Biochemist: A phenylalanine beside a glutamate, on a helix flanked by loops, marks this site on a transcriptional regulator from Alphaproteobacteria. The binder is a nanobody, and both chains are numbered sequentially.

Target: MTLTCQFEPTVKARADRDPEFRRALVAEAVNSFVEGDIATMKTLLRDYINATDGFDAVAGTLGKSSKSLMRSLGPKGNPQLDTLAPLMAYAARRERIGGFTVVAAG

Starting nanobody: QVQLQESGGGLVQPGGSLRLSCAASGSTISGKVMGWYRQAPGKQREPVAISASGGGGLYAEPVKGRFTISRDNAQNKVYLQMNSLKPEDTAVYYCWLFDLRILESSWGQGTQVTVSS

Computed backbone of the complex, before any changes:
Amino acid sequence: MTLTCQFEPTVKARADRDPEFRRALVAEAVNSFVEGDIATMKTLLRDYINATDGFDAVAGTLGKSSKSLMRSLGPKGNPQLDTLAPLMAYAARRERIGGFTVVAAG
Amino acid sequence: QVQLQESGGGLVQPGGSLRLSCAASGSTISGKVMGWYRQAPGKQREPVAISASGGGGLYAEPVKGRFTISRDNAQNKVYLQMNSLKPEDTAVYYCWLFDLRILESSWGQGTQVTVSS
Repeated sequence: MTLTCQFEPTVKARADRDPEFRRALVAEAVNSFVEGDIATMKTLLRDYINATDGFDAVAGTLGKSSKSLMRSLGPKGNPQLDTLAPLMAYAARRERIGGFTVVAAG
Repeated sequence: QVQLQESGGGLVQPGGSLRLSCAASGSTISGKVMGWYRQAPGKQREPVAISASGGGGLYAEPVKGRFTISRDNAQNKVYLQMNSLKPEDTAVYYCWLFDLRILESSWGQGTQVTVSS
């Protein structure tokens, strides 16, 4: 089943108090990217951004406009690597994790 | 109601290795995010390694290159291979599971790792 983490006030309040939730979002976003599931990746990254600093602040950190970032992560968006790489690096840094390692499927 | 039980902790000299194991019961780990956290005396619990549901691993900077998380979905276990251990790695290590479908964490009881010269 696809993760149905739609952003609601309850989800943001949970994310503010629960760094484990945020770390799970980042881990699954990276995994979805590696598996080529771009639709899920975009959903998880939008949820992460909304659960943390919001699009204005995150886009500013990335040197991008908020509108451009929203569009690229929207349902029809096709985000480029110059957007995805710094966004994933930003999230990994914020959550104090990184260094993704691909493991062989058992 | 997942139950997590860690094992494999102990006393080891600097530069040594340990392999932690976490057995899960009450639910499958398949489809779940798994990980290891640690807590040194007087410090907050911090992430060490996190395995996405597809099996890839993300690591905290102090352990990158030295620790490896892996999972065995068939045996319902997750592992942490710890190499080149340092005194700074001394902590209680906790197995962790997060279920994104129901937004709940589960924690093991912890296993002590002590790295002493």

Structural biologist: Every structure and binding outcome here is computed, not measured. Each mutant is compared with the parent sequence, the best design so far.

Biochemist: Would A52P, L58H and Y59S, in CDR2, be worth keeping?

Structural biologist: No, predicted binding declines sharply, with no reliable pose. The parent's A52 and L58 lie against target A27, and L58 also meets target I97 and F100. Proline may strain the backbone, while histidine may suit that hydrophobic patch poorly.

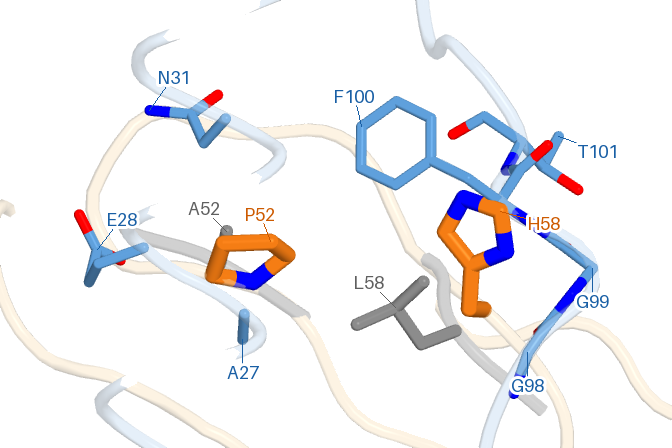
L58H and A52P overlaid on the parent's pose near target A27, N31 and F100, with old side chains gray, new ones orange and target residues blue. Only one of the repeated predictions is pictured each time, with dashes for its possible hydrogen bonds; the description keeps to bonds found in a majority of the models.

Biochemist: Is binding preserved with G55L and G57M, in CDR2?

Structural biologist: Yes, essentially, in the model. L55 adds backbone hydrogen bonds to target N31 and V103, and M57 keeps the backbone bond to target T101. The additions bring no clear benefit.

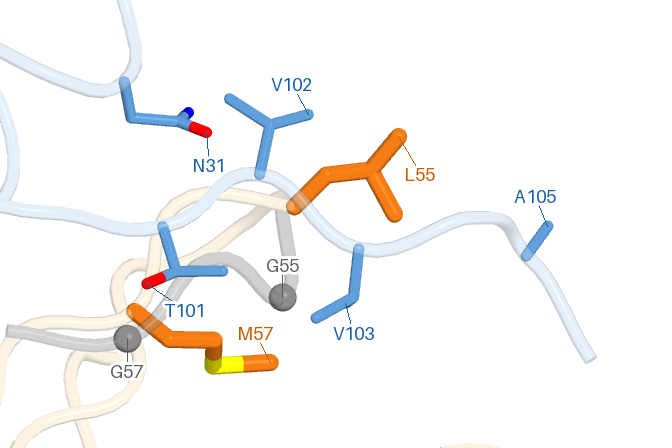
G55L and G57M near target N31, T101 and V103.

Biochemist: Can V33L, S53N and Y59H be regarded as beneficial?

Structural biologist: No, they are predicted to be very detrimental, and placement is uncertain. CDR1's V33 rests against target A24 and E28, while S53 hydrogen-bonds to that glutamate. Longer side chains may crowd it.

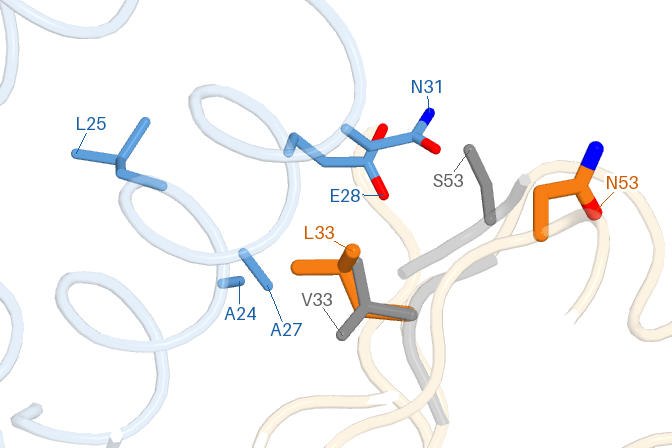
V33L and S53N overlaid on the parent's pose near target A24 and E28.

Biochemist: Would W96V and L103I, in CDR3, be worth adopting?

Structural biologist: No, computed binding declines, without a dependable pose. The parent's W96 covers target E20, and L103 meets target F21. Valine would offer much less surface than tryptophan.

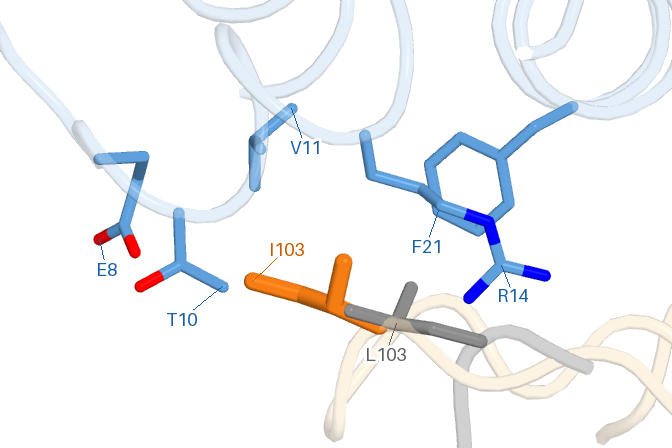
L103I near target R14 and F21.

Biochemist: Does binding survive F98V and L103G, in CDR3?

Structural biologist: It survives and improves, by prediction, so both enter the parent sequence. V98 still reaches target E20, F21 and A24. G103 gives up target F21 but retains the backbone bond to target R14, which binder S105 now also bonds. Less bulk may let the loop settle.

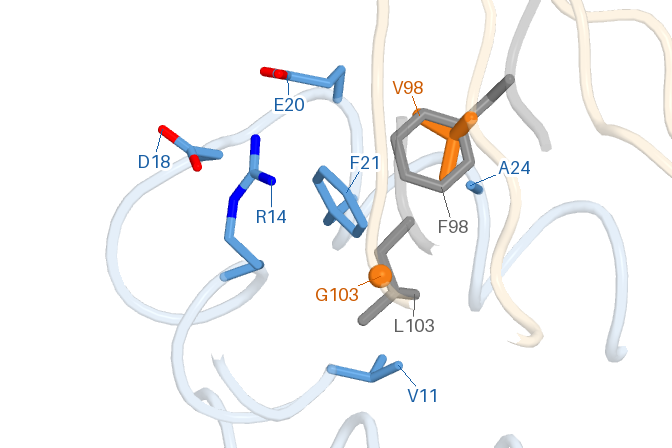
F98V and L103G near target R14, E20, F21 and A24.

Biochemist: Are G54H and V98H beneficial?

Structural biologist: No, modelled binding falls steeply, leaving no trustworthy pose. Binder G54 only grazes the target, whereas V98 sits against target F21 and A24, where a polar ring may be unwelcome.

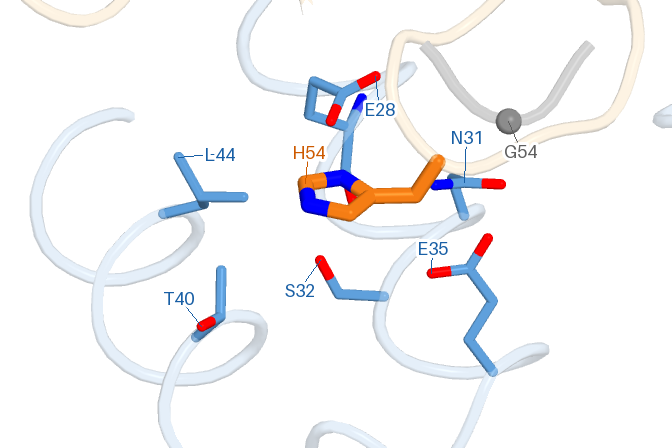
G54H overlaid on the parent's pose near target N31 and E35.

Biochemist: Would you keep L58I and Y59M?

Structural biologist: No, predicted binding declines. I58 loses leucine's contact with target G98, though M59 keeps its backbone bond there. Binder G57 also loses one bond to target T101, so the strand may fit less closely.

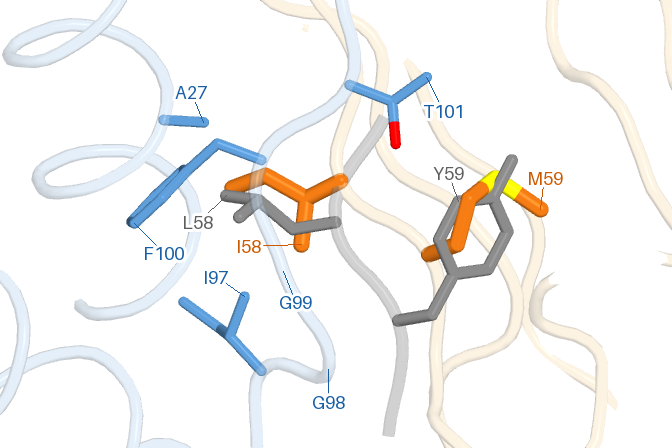
L58I and Y59M near target A27, I97, G98 and F100.

Biochemist: Is binding preserved with L58F and Y59N?

Structural biologist: No, the prediction is greatly reduced and the pose unresolved. A rigid ring may not fit leucine's place among target A27, I97 and F100, though N59 could equally be responsible.

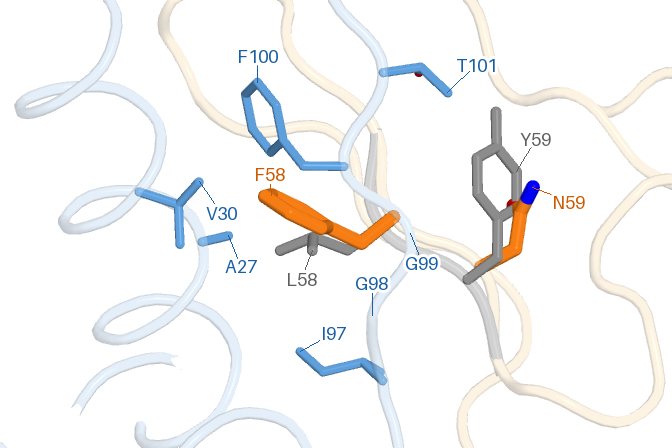
L58F and Y59N overlaid on the parent's pose near target A27, I97 and F100.

Biochemist: Do L58M, Y59F and I102L help engagement?

Structural biologist: Yes, they are predicted to help, and all three carry forward. M58 keeps leucine's partners, F59 keeps the backbone bond to target G98, and CDR3's L102 just brushes target T10. Methionine's flexibility may help, but these contacts don't explain the gain.

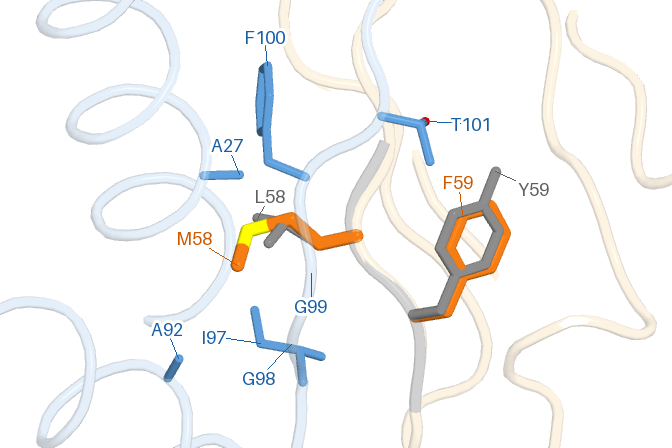
L58M and Y59F near target A27, I97, G98 and F100.

Biochemist: Would V33I and A52S be worth keeping?

Structural biologist: No, computed binding declines. I33 keeps valine's partners. S52 hydrogen-bonds to target N31 but loses alanine's contact with target A27, possibly a poor exchange.

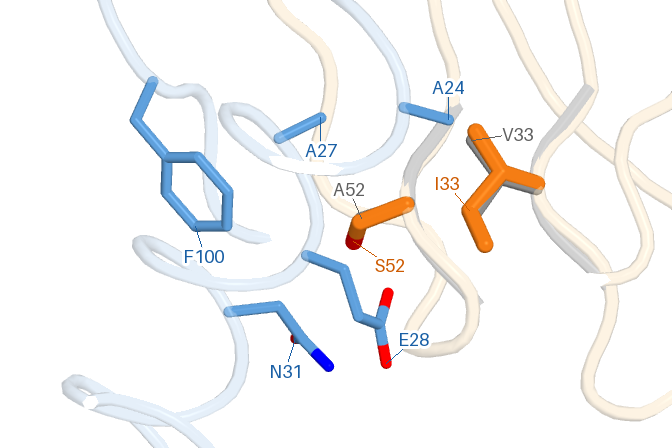
A52S and V33I near target A24, A27, E28 and N31.

Biochemist: Does binding hold with W96F and D99R?

Structural biologist: No, it drops heavily in the model, with no convincing pose. W96F shrinks the ring against target E20. Binder D99 has no steady target contact, so reversing its charge might act through CDR3's shape.

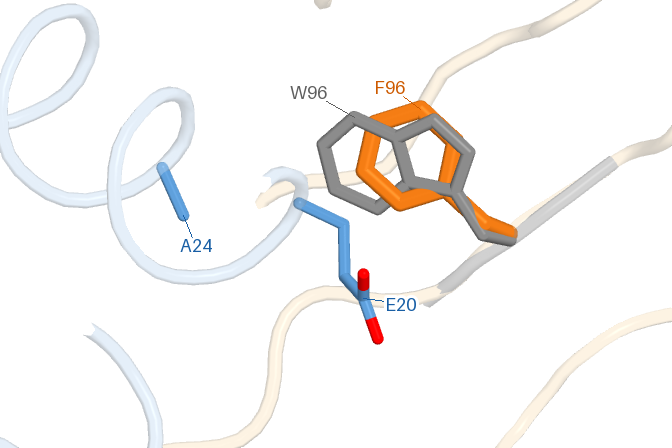
W96F overlaid on the parent's pose near target E20 and A24.

Biochemist: Can D99T and L102F be considered beneficial?

Structural biologist: No, they are predicted to be strongly detrimental, and docking is uncertain. Neither parent residue makes much target contact, so the interface offers little explanation. Binder D99 may support its own loop.

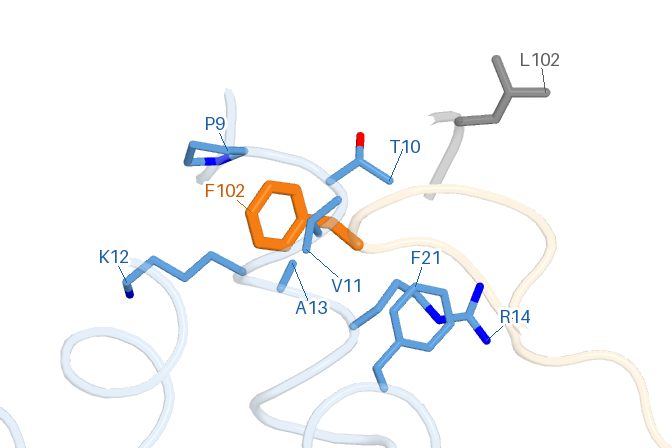
L102F overlaid on the parent's pose near target T10, V11 and R14.

Biochemist: Would G56H and S105I be worth adopting?

Structural biologist: Not especially; predicted binding barely changes. H56 gains target N31 and V34, plus a bond to target V103's backbone. I105 touches target R14 and D18 but forfeits serine's hydrogen bond, and binder M58 loses target F100. These may cancel.

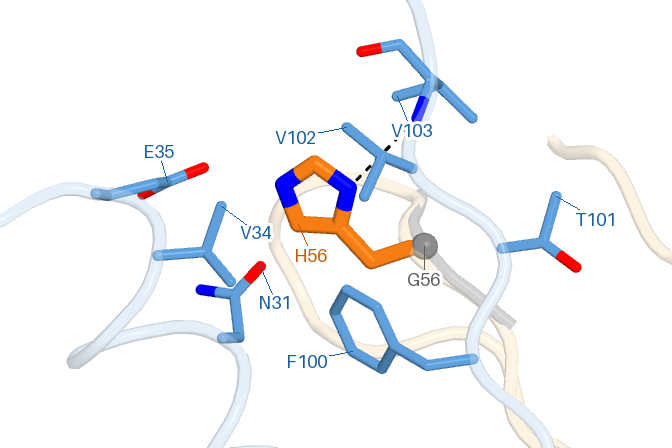
G56H near target N31, V34, F100 and V103.

Biochemist: Is binding preserved with G103Y and S105K?

Structural biologist: Preserved and improved, according to the model, and both join the parent sequence. The two hydrogen bonds to target R14 go, but Y103 lies against target K12 and A15, while K105 forms salt bridges with target D18 and E20. Lysine plausibly complements that acidic pair.

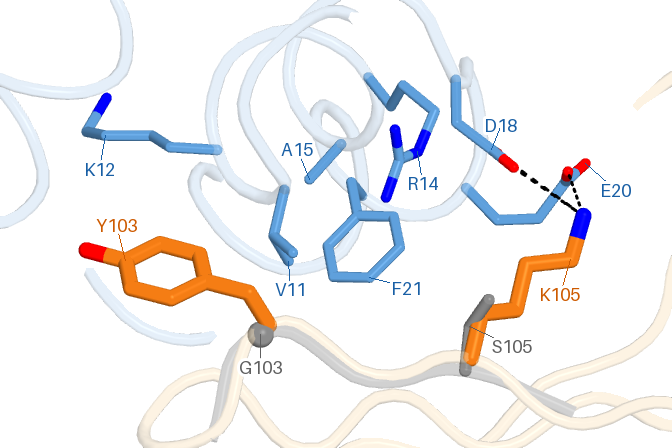
G103Y and S105K near target K12, A15, D18 and E20.

Biochemist: Are S53R and W96R beneficial?

Structural biologist: No, predicted binding is far weaker. The arginines form salt bridges with target E28 and E20 respectively, but framework R45 loses its own bridge to that E20, and binder I50 loses target I97. Pairing charges evidently isn't enough.

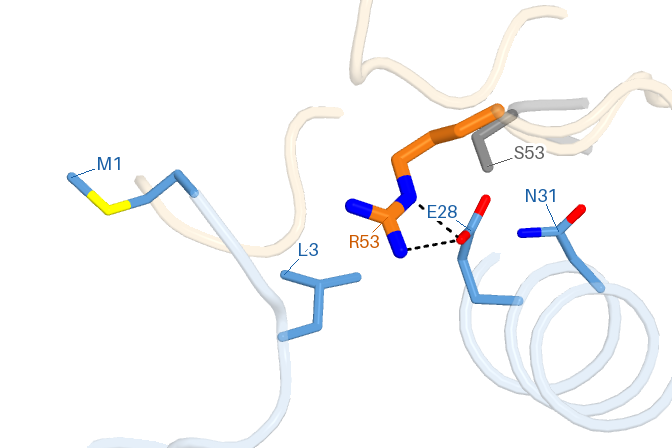
S53R near target E28 and N31.

Biochemist: Would you keep S53E and L100N?

Structural biologist: No, computed binding declines sharply, without a credible pose. E53 would face a like charge in target E28, and N100 would put a polar amide where leucine meets target A24 and L25.

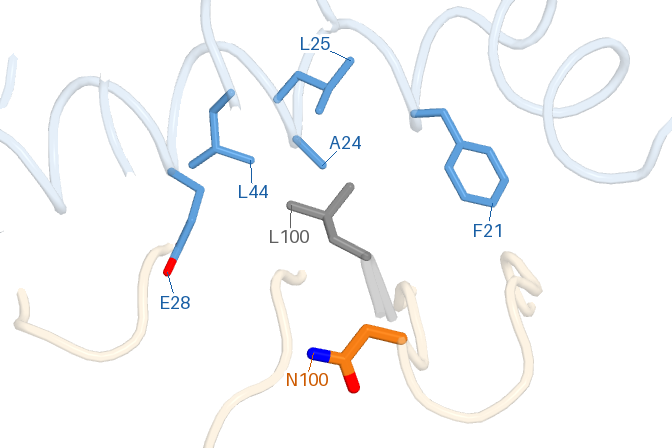
L100N overlaid on the parent's pose near target A24, L25 and E28.

Biochemist: Does binding survive S53R with G57I?

Structural biologist: No, it is much reduced in the model. R53 again bridges to target E28, and I57 reaches target V103 but keeps only one of glycine's two bonds to target T101. Binder R45's bridge disappears again, suggesting that arginine at 53 shifts the fit.

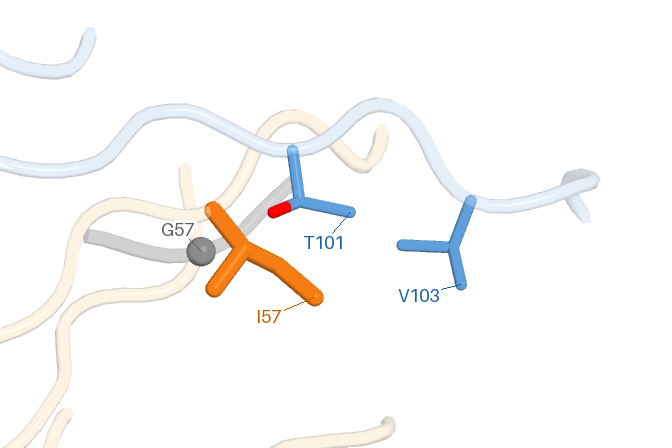
G57I near target T101 and V103.

Biochemist: Do G54L, G56W and L100V help engagement?

Structural biologist: No, they are predicted to hurt. L54 and W56 gain contacts around target N31, and V100 keeps leucine's partners. However, binder G57 loses a bond to target T101 and M58 loses target G98, so the bulk may displace CDR2.

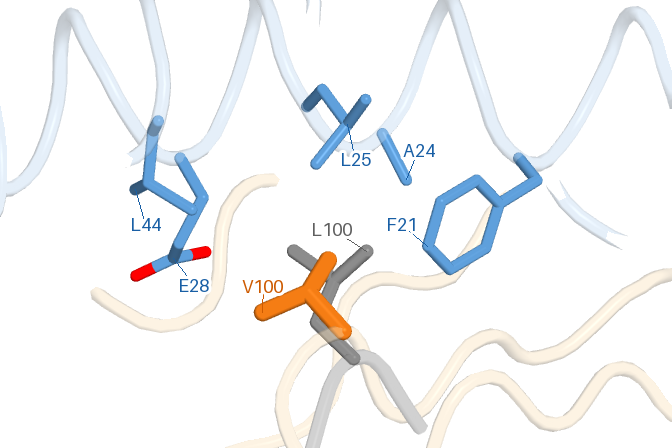
L100V near target A24, L25 and E28.

Biochemist: Would G56H and Y103F be worth keeping?

Structural biologist: No, modelled binding declines. H56 again reaches target N31 and V34, while F103 trades target K12 and A15 for V11, F21 and a backbone bond to R14. Binder G57 and M58 suffer the same losses as in the previous mutant. Either change could be responsible.

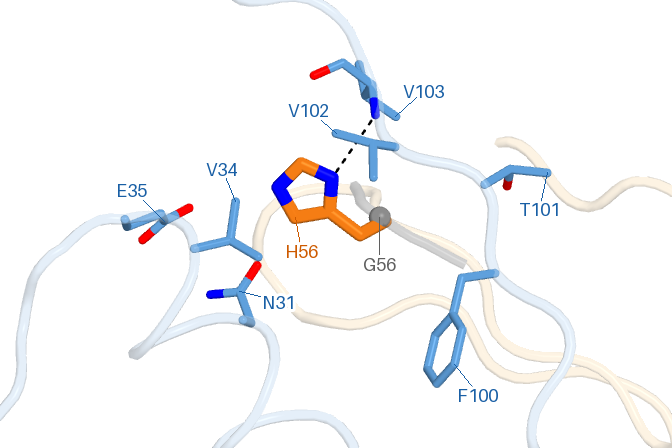
G56H near target N31, V34 and V103.

Biochemist: Which design is best overall?

Structural biologist: The one carrying L58M, Y59F, F98V, I102L, L103Y and S105K. Its predicted binding is far better than the starting nanobody's, and its interface is modelled with confidence.

Final nanobody: QVQLQESGGGLVQPGGSLRLSCAASGSTISGKVMGWYRQAPGKQREPVAISASGGGGMFAEPVKGRFTISRDNAQNKVYLQMNSLKPEDTAVYYCWLVDLRLYEKSWGQGTQVTVSS

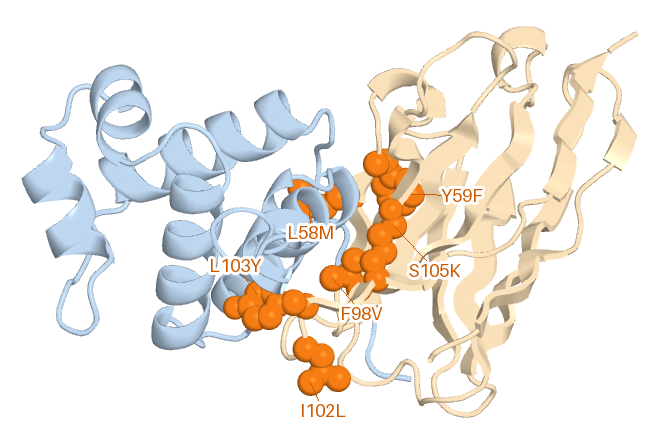
The final complex, with the target pale blue, the binder pale orange and side chains that differ from the start as orange spheres.

Biochemist: What does this target want from a binder?

Structural biologist: Changes came in groups, so individual preferences are inferences. Along the target's helix, the predictions favor compact side chains at binder V33, A52 and V98, leucine at 100, and a small hydrogen-bonding serine at 53 facing target E28. Around target D18 and E20, they favor binder K105, R45 and W96, with Y103 reaching target K12 and A15.

At the target loop from I97 to T101, they favor a flexible hydrophobic residue such as methionine at binder 58, flanked by backbone hydrogen bonds from G57 and F59. They discourage polar replacements at hydrophobic contacts, longer or charged residues at binder 53, and replacing binder W96 or D99. Enlarging the CDR2 glycines adds contacts without a predicted gain.